The binder covered a surface of a Peptidase M15A C-terminal domain-containing protein from an Ignavibacteriales bacterium, made up of a helix face, neighbouring strands and their flanking loops. All structures and binding outcomes here were predictions, with no measured affinities behind them.

Target sequence: MLENLKNKLDYYKITNFTIDEITMGRIIPEQLLWNILPTIRVLQELRSKYDKPIFIESSYRSPSYNKLVKGKKKSLHLDFNAFDFTVKDKEDLTSLFLQLDIWDKEYHFQFLPKAGSMGIGFYENRFIHLDTRATLKRISPARW

Starting binder, a 64-residue minibinder: MSLSELLRRAFKGLPLTEVNEEVVEGYAKYLYKYSEDGDDDLTPEEKKAKARRIARAVIRELAK

In silico complex, binder last:
């Protein structure tokens, strides 16, 4: 099952994130496995443009874990469609937030269903939340 | 200059020529417009304040 995800990552040339980083060692329900593909494709392009390490701090959350960390009931982490990520130089997060917003508004990622397909949350000096929620037919875009 | 064009220039590495509270307010309104489905528990007033704070941070970074 993870070998199939690995094959997709190789196909889309996801070169800066390993399976272990993407899953963070969580067991991913098989029916959710593909939901991360559009989001990791966005994150990989951001990583290539930023040209410095990006650290995934959260990805899949099981329902029980999401409740434990007081996550939202409709969190895209429950669907394996979201990453919380950060960088070493926290001040760079402002520019990364802006880059994602511009790309989404301008429909840079045409593999997404439409312009404004992404949820992007900016947690100043901490991390950014990224999802591609329109691929799961959620209300989009979202900014917080 | 429109907010979208201002942001495009900043992304391409071009310095912003005009950054003021009107630009900040425009971007803040955009962020607030899309804030309802975000992953926070903020009241509408708190969402507006956060949107304005984030907009200032973004516009100031672009104005450097």
């Amino acid at each position: 099952m993870l070998e199939n995800l690995k094959n997709k990552l190789d196909y889309y040339k996801i070169t800066n994130f390993t399976i272990d980083e993407i899953t963070m060692g969580r067991i991913i329900p098989e029916q959710l496995l593909w939901n991360i593909l559009p989001t990791i494709r966005v994150l990989q392009e951001l990583r290539s443009k930023y040209d410095k390490p990006i650290f995934i701090e959260s990805s899949y959350r099981s329902p029980s874990y999401n409740k434990l960390v007081k996550g939202k009931k409709k969190s895209l982490h429950l669907d394996f469609n979201a990453f919380d990520f950060t960088v070493k130089d926290k001040e760079d997060l402002t520019s990364l937030f802006l880059q994602l917003d511009i790309w989404d508004k301008e429909y840079h990622f045409q593999f997404l269903p439409k312009a404004g397909s992404m949820g992007i949350g900016f947690y100043e000096n901490r991390f950014i939340h990224l999802d591609t929620r329109a691929t799961l037919k959620r209300i989009s875009p979202a900014r917080w | 200059m429109s907010l979208s064009e201002l942001l495009r220039r900043a992304f391409k590495g071009l310095p912003l020529t005009e950054v003021n509270e009107e630009v900040v307010e425009g971007y803040a309104k955009y962020l607030y417009k899309y804030s309802e489905d975000g992953d926070d528990d903020l009241t509408p007033e708190e969402k507006k304040a956060k949107a304005r704070r984030i907009a200032r941070a973004v516009i100031r970074e672009l104005a450097k």

Binder helix 1 began against target L98, Q99 and I102. Helix 2 ran from target D101 to R143, and helix 3 covered target T94, F97 and F122. Each round mutated the incumbent, the best binder so far.

Round 1 made D37->G in the loop after helix 2 and A57->L in helix 3, and predicted binding improved. G37 gave up contact with target I139 but kept the backbone hydrogen bond to R133. Where alanine had only grazed target T94, leucine reached F122 and E124, plausibly adding buried nonpolar surface. Both mutations were kept.

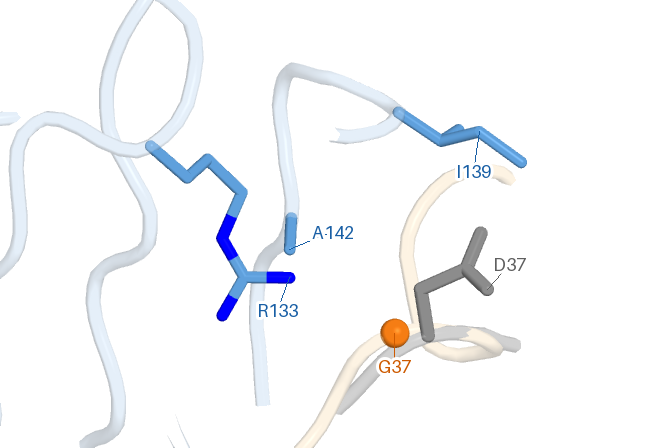
D37->G near target R133, I139 and A142, with the old side chain gray, the new one orange and target residues blue. The close-ups each come from a single predicted structure, whose polar contacts are dashed; some don't hold up in repeat predictions, and the text doesn't count them.

Round 2 combined Y34->F in helix 2, D40->S in the loop, and V58->K and L62->H in helix 3. These were expected to reduce affinity sharply, and no reliable pose emerged. Binder V58 had rested against target F97 and L98, and L62 against L98. Putting polar groups on that greasy patch was a likely cost, though the other mutations could have contributed.

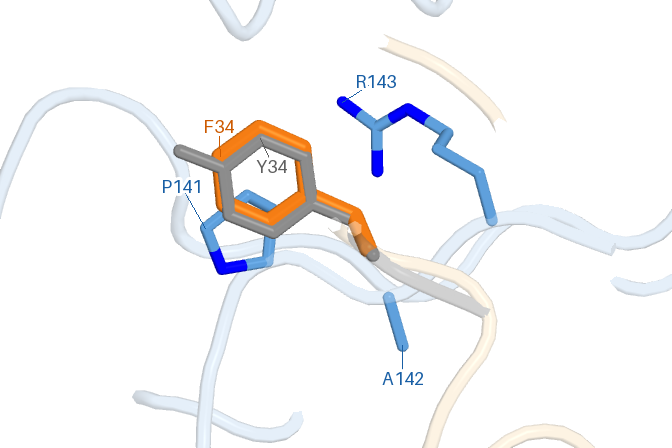
Y34->F beside target P141, A142 and R143.

In round 3, E36->R in the loop and K50->R in helix 3 left predicted binding essentially unchanged. Unlike the glutamate, R36 lay against target I139 and A142 and hydrogen-bonded to the P141 backbone. However, position 50 lost its bond to the target F122 backbone, and binder G37 lost its bond to R133. Gains and losses may have cancelled, and the incumbent stayed.

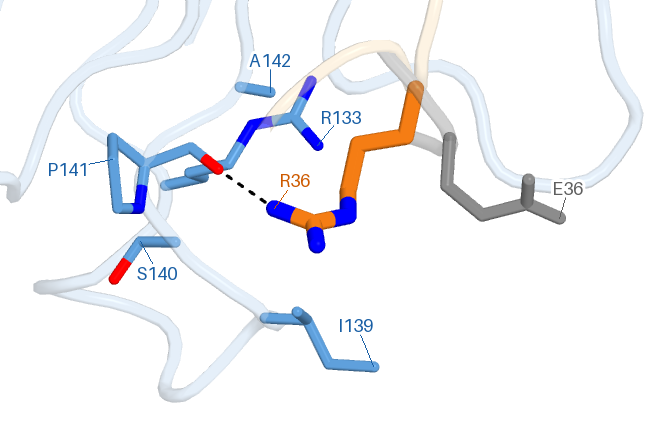
E36->R with target R133 and I139 through A142.

Round 4 brought L6->E and A10->G in helix 1, K12->P in the following loop and E61->M in helix 3, which together were expected to enhance affinity. E6 formed a salt bridge with target K49, while positions 10 and 12 stayed off the interface. Methionine settled against target T94, S95 and L98, probably suiting this partly nonpolar face better than the loosely placed glutamate. Binder L3 also gained target K49, S95 and L96. This became the incumbent.

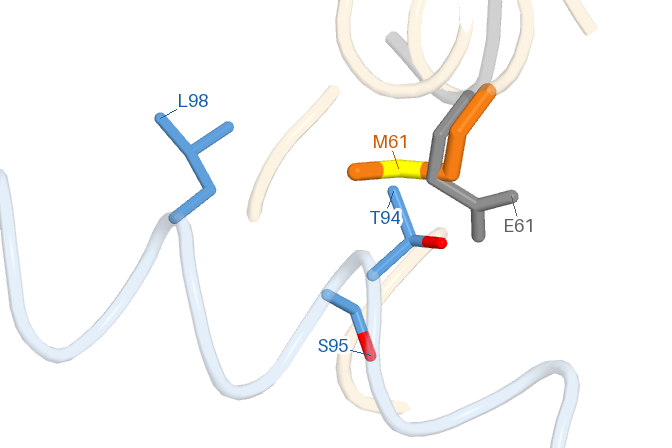
E61->M with target T94, S95 and L98.

Round 5 tried L7->F in helix 1 and F11->N just beyond it, with no appreciable change in predicted binding. F7 kept target L98 but lost S95 and Q99, and N11 left I102. Binder E6 picked up target Q99 and I102, perhaps compensating. Neither mutation was kept.

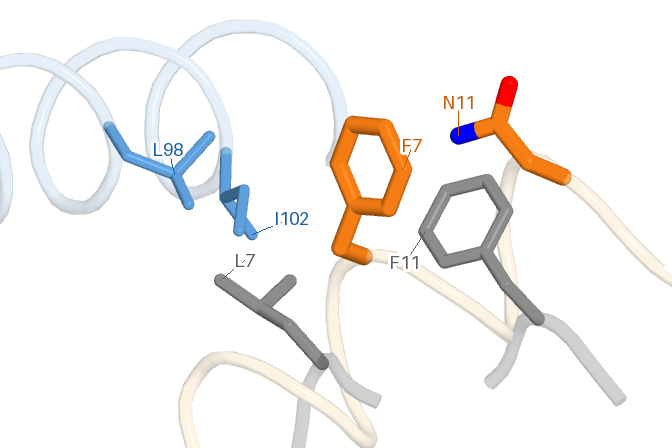
L7->F and F11->N near target L98 and I102, with the old binder laid onto the new pose.

Predicted binding also held level in round 6, with E6->M and L7->K in helix 1 and T17->S in a loop. K7 left the interface, but M6, in place of the salt bridge, covered target L98, Q99 and I102. One hydrophobic side chain seemed to stand in for its neighbour. Position 17 made no lasting contact, and the incumbent remained.

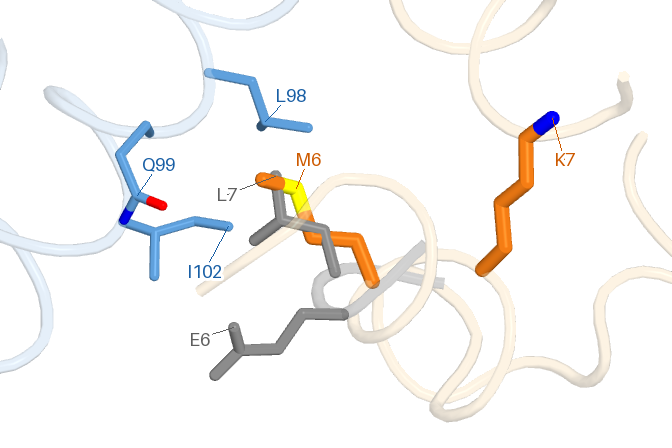
L7->K and E6->M near target L98, Q99 and I102, with the old binder laid onto the new pose.

Round 7 joined E6->I to the reversions G37->D and M61->E, and the set was expected to hurt. I6 lost the bridge to target K49, while D37 regained I139. E61 hydrogen-bonded to target S95 but gave up T94 and L98, and binder L3 lost S95 and L96. The new bond apparently did not repay the lost packing, and the set was dropped.

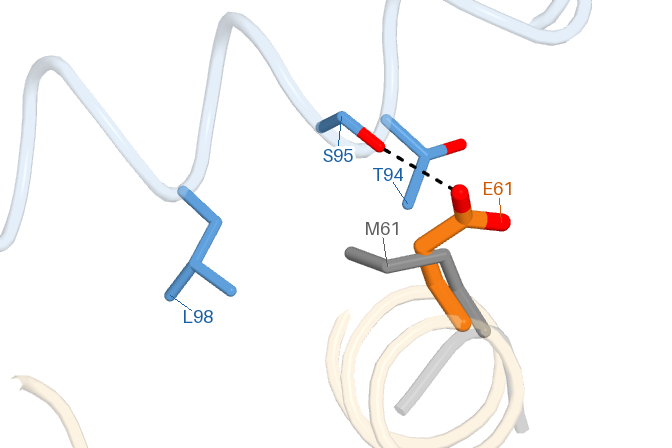
M61->E with target T94, S95 and L98.

In round 8, L31->I and Y34->W in helix 2, with V58->N in helix 3, greatly reduced predicted binding. I31 and W34 kept their predecessors' target partners, while N58 retained L98 but lost T94. An amide on a nonpolar patch was a plausible penalty, but the contacts changed too little to explain so large a drop.

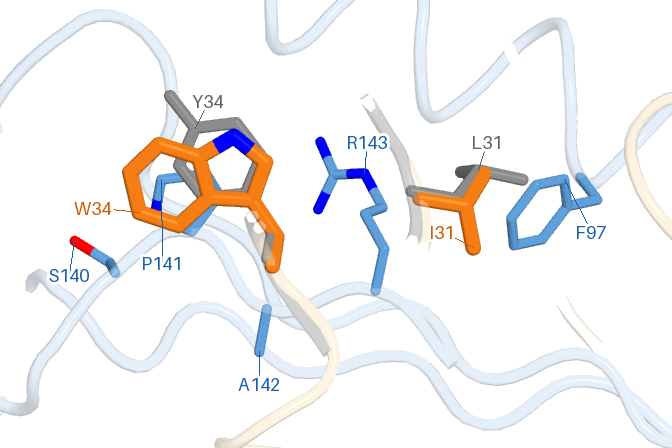
Y34->W and L31->I with target F97 and S140 through R143.

Round 9 made L3->F in helix 1, L31->A in helix 2 and G37->N in the loop. Predicted binding fell steeply, and the binder could not be placed with confidence. L3 had fitted among target K49, S95, L96 and Q99, where a ring may have been too bulky. Alanine probably could not cover target F97 and R143 as L31 had.

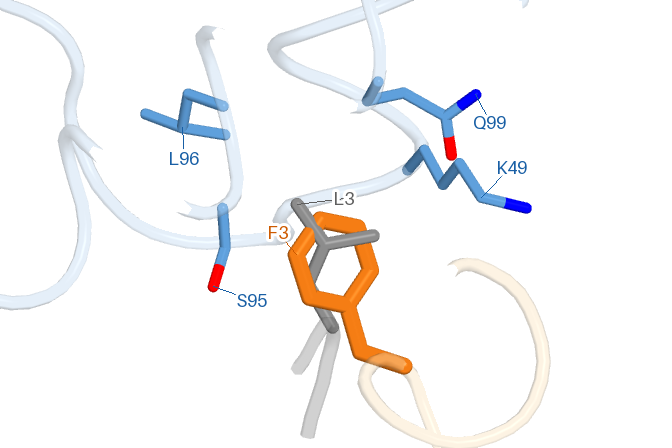
L3->F with target K49, S95, L96 and Q99.

Round 10 paired L31->R with the loop mutations D39->N and D40->I, a combination expected to hurt badly. R31 still met target F97 and bonded to the W144 backbone, but lost R143, whose positive charge may have repelled it. N39 lost the hydrogen bond to target S75, and I40 the backbone bond to K72. The incumbent stood.

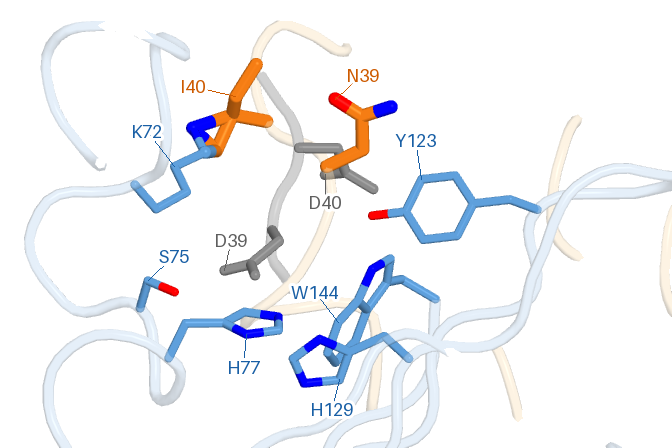
D39->N and D40->I near target K72, S75, Y123 and W144.

With E6->Q and F11->V in round 11, predicted binding was about the same. Q6 only brushed target K49, and the smaller V11 only brushed I102. Neither the salt bridge nor the aromatic contact therefore seemed essential, though the pair was not adopted.

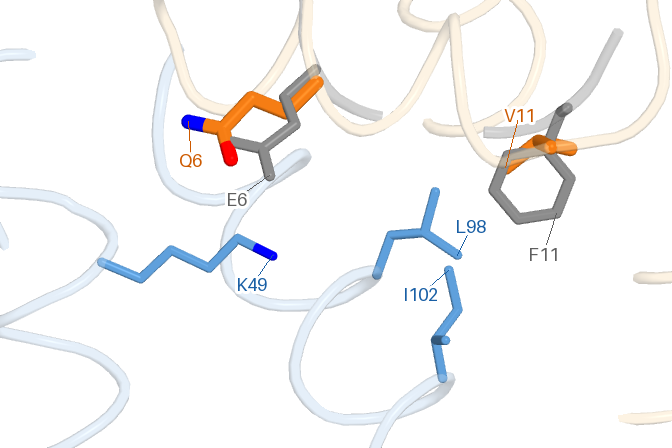
F11->V and E6->Q with target K49, L98 and I102.

Round 12 revisited E36->R and K50->R alongside L14->F in the loop after helix 1, and predicted binding was improved. R36 again engaged target I139, A142 and the P141 backbone. R50 lay against target W144 without the lysine's hydrogen bond, and binder V58 regained F97. F14 made no lasting target contact. Both F14 and the round 4 mutations distinguished this from round 3, so the cause of the gain was unclear. All three mutations were carried forward.

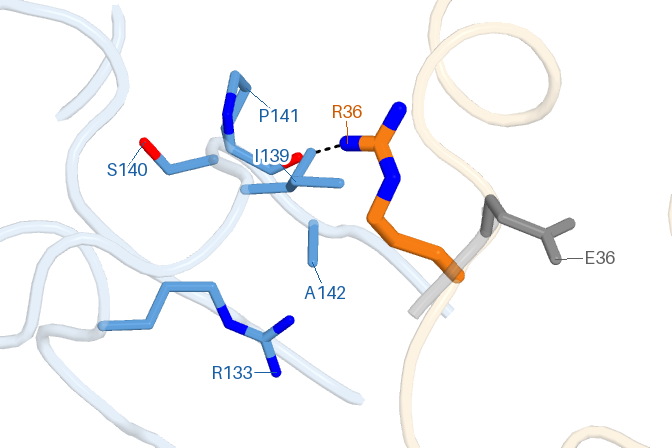
E36->R against target R133 and I139 through A142.

Round 13 introduced E6->L, with P15->D and D39->P in the loops, and was expected to reduce affinity. L6 exchanged target K49 for I102, while D15 stayed off the interface and P39 was marginal. Binder L3 lost target K49 and L96, and L7 lost S95. Helix 1 had shed similar contacts harmlessly before, so the loop mutations may have mattered too. None was retained.

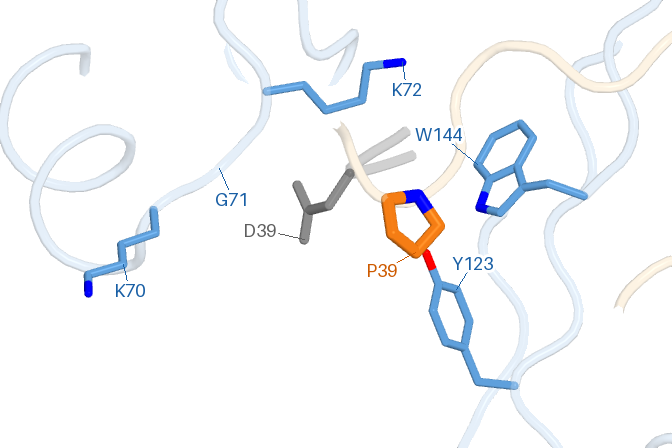
D39->P near target K70, G71, K72, Y123 and W144.

For round 14, L7->M, Y27->I in helix 2, G37->P and L62->Q gave much weaker predicted binding. The binder adopted a different pose. M7 kept only target L98, I27 traded the D101 hydrogen bond for contact with L98, P37 had no partner, and Q62 slipped off L98. Losing both a polar anchor and a leucine may have unseated the binder.

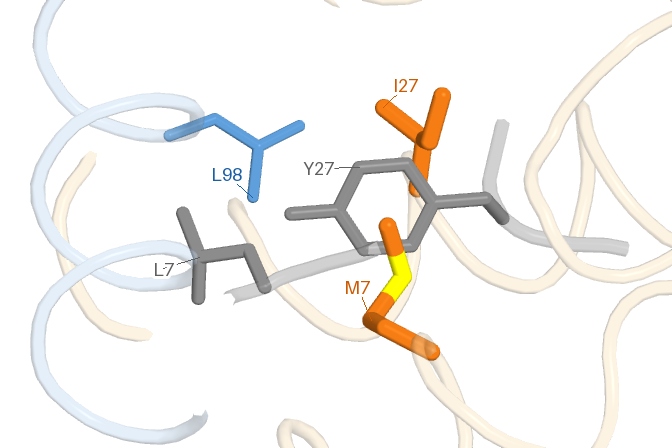
L7->M and Y27->I near target L98, with the old binder laid onto the new pose.

Round 15 tested E6->M, R36->Y, D40->L and, in helix 3, R53->M. A large loss of affinity was expected, with no dependable pose. Binder D40 and R53 had only skimmed the target, and M6 had been tolerated in round 6. That made the loss of the arginine along target I139, P141 and A142 one suspect, although earlier incumbents had managed without it.

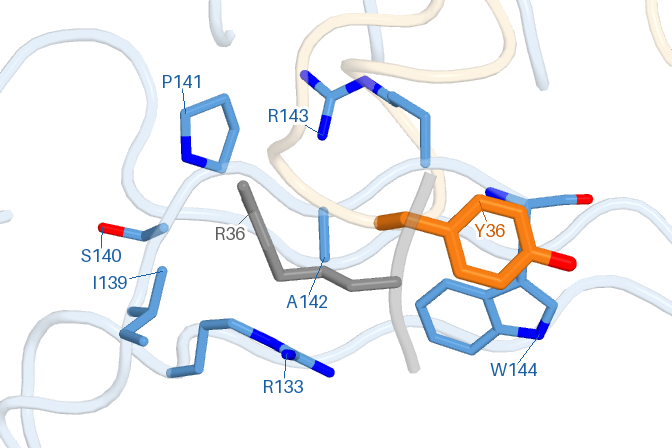
R36->Y near target R133 and I139 through W144, with the variant laid onto the earlier design's pose.

In round 16, Y27->M, D39->P, R50->L and I54->G were expected to hurt severely, and the modelled placement was again uncertain. Methionine could not replace the tyrosine's hydrogen bond to target D101, and R50 had lain against W144. Glycine removed the side chain that had covered target F97 and F122, and may also have destabilised binder helix 3.

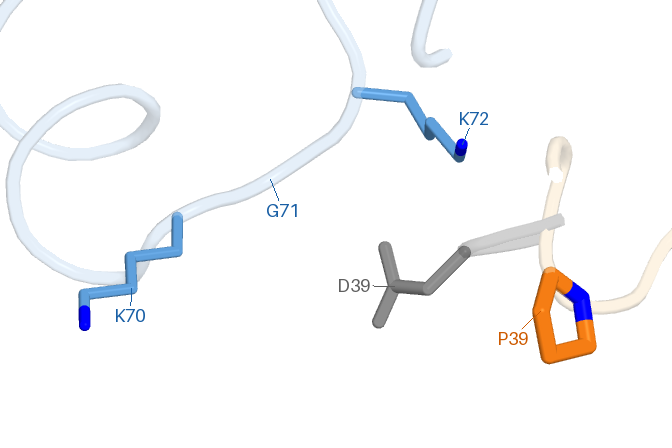
D39->P near target K70, G71 and K72, with the variant laid onto the earlier design's pose.

Round 17 made S4->D in helix 1, Y27->F and Y30->A in helix 2, and D40->E, and predicted binding was strongly reduced. Both tyrosine hydrogen bonds to target D101 disappeared, along with the Y30 ring's contact with K105. D4 gained a bond to target S95, and E40 had no partner. Leaving the target carboxylate without its hydroxyl donors was the likeliest cost.

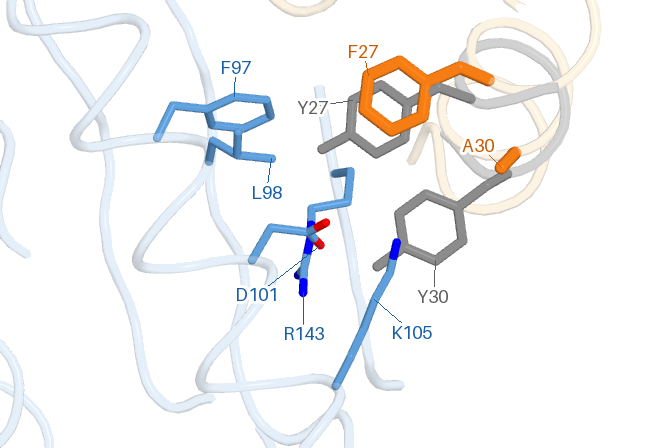
Y30->A and Y27->F with target F97, L98, D101, K105 and R143.

The round 18 mutations, L3->N, E6->Q and Y30->K, lowered predicted binding. N3 merely grazed target K49 and Q99, losing the leucine's hold on S95 and L96. Q6 had no partner, and K30, despite its complementary charge, did not engage target D101. Since Q6 had been tolerated before, positions 3 and 30 were more probably responsible.

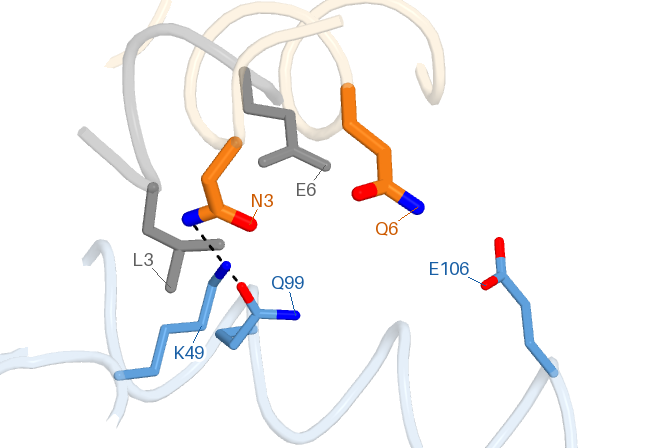
L3->N and E6->Q near target K49, Q99 and E106, with the old binder laid onto the new pose.

Round 19 combined Y27->F, R36->K, L57->I and V58->P, which were expected to reduce affinity greatly. The pose shifted. F27 met target L98 in place of D101, and K36 kept none of the arginine's contacts. I57 held target F122 and E124 and added T94, but P58 lost F97 and L98, possibly by distorting helix 3. The incumbent was retained.

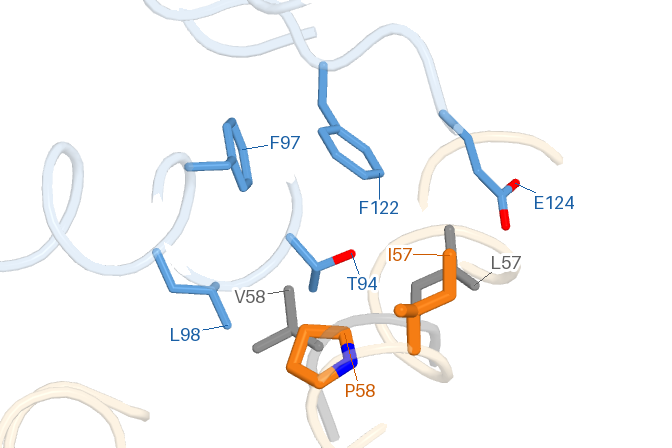
L57->I and V58->P with target T94, F97, L98, F122 and E124.

The best design was therefore that of round 12, with a confidently modelled interface and predicted binding much improved over the start. It carried L6->E, A10->G, K12->P, L14->F, E36->R, D37->G, K50->R, A57->L and E61->M.

Final sequence: MSLSEELRRGFPGFPLTEVNEEVVEGYAKYLYKYSRGGDDDLTPEEKKARARRIARLVIRMLAK

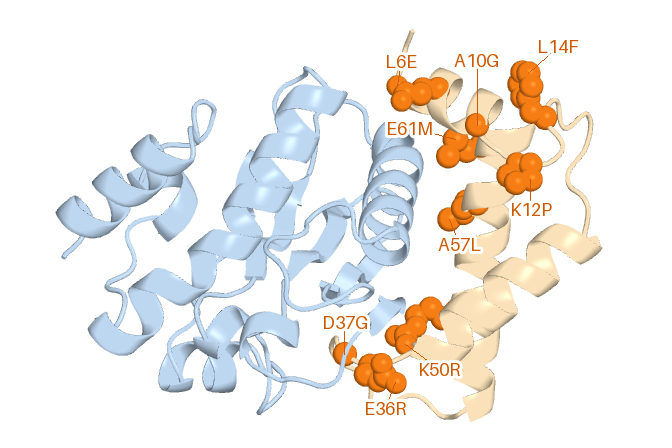
The whole final complex, with the target pale blue, the binder pale orange and side chains that differ from the start as orange spheres.

Mutations always came in groups, so lessons about single positions were inferences. The predictions favored aliphatic side chains over target T94, F97, L98 and F122, supplied by binder L31, I54, L57, V58, M61 and L62, with L3 beside target S95 and L96. They also favored tyrosines at binder 27 and 30 to donate hydrogen bonds to target D101, Y34 pairing its backbone with R143, and arginine at 36 along I139 to A142. Binder positions 6, 7 and 11 were more forgiving. The changes to avoid, judging by the predictions, were removing those tyrosine hydroxyls at 27 and 30, replacing L31, putting polar residues at 3, 58, 61 or 62, and placing glycine or proline on the contact face of helix 3.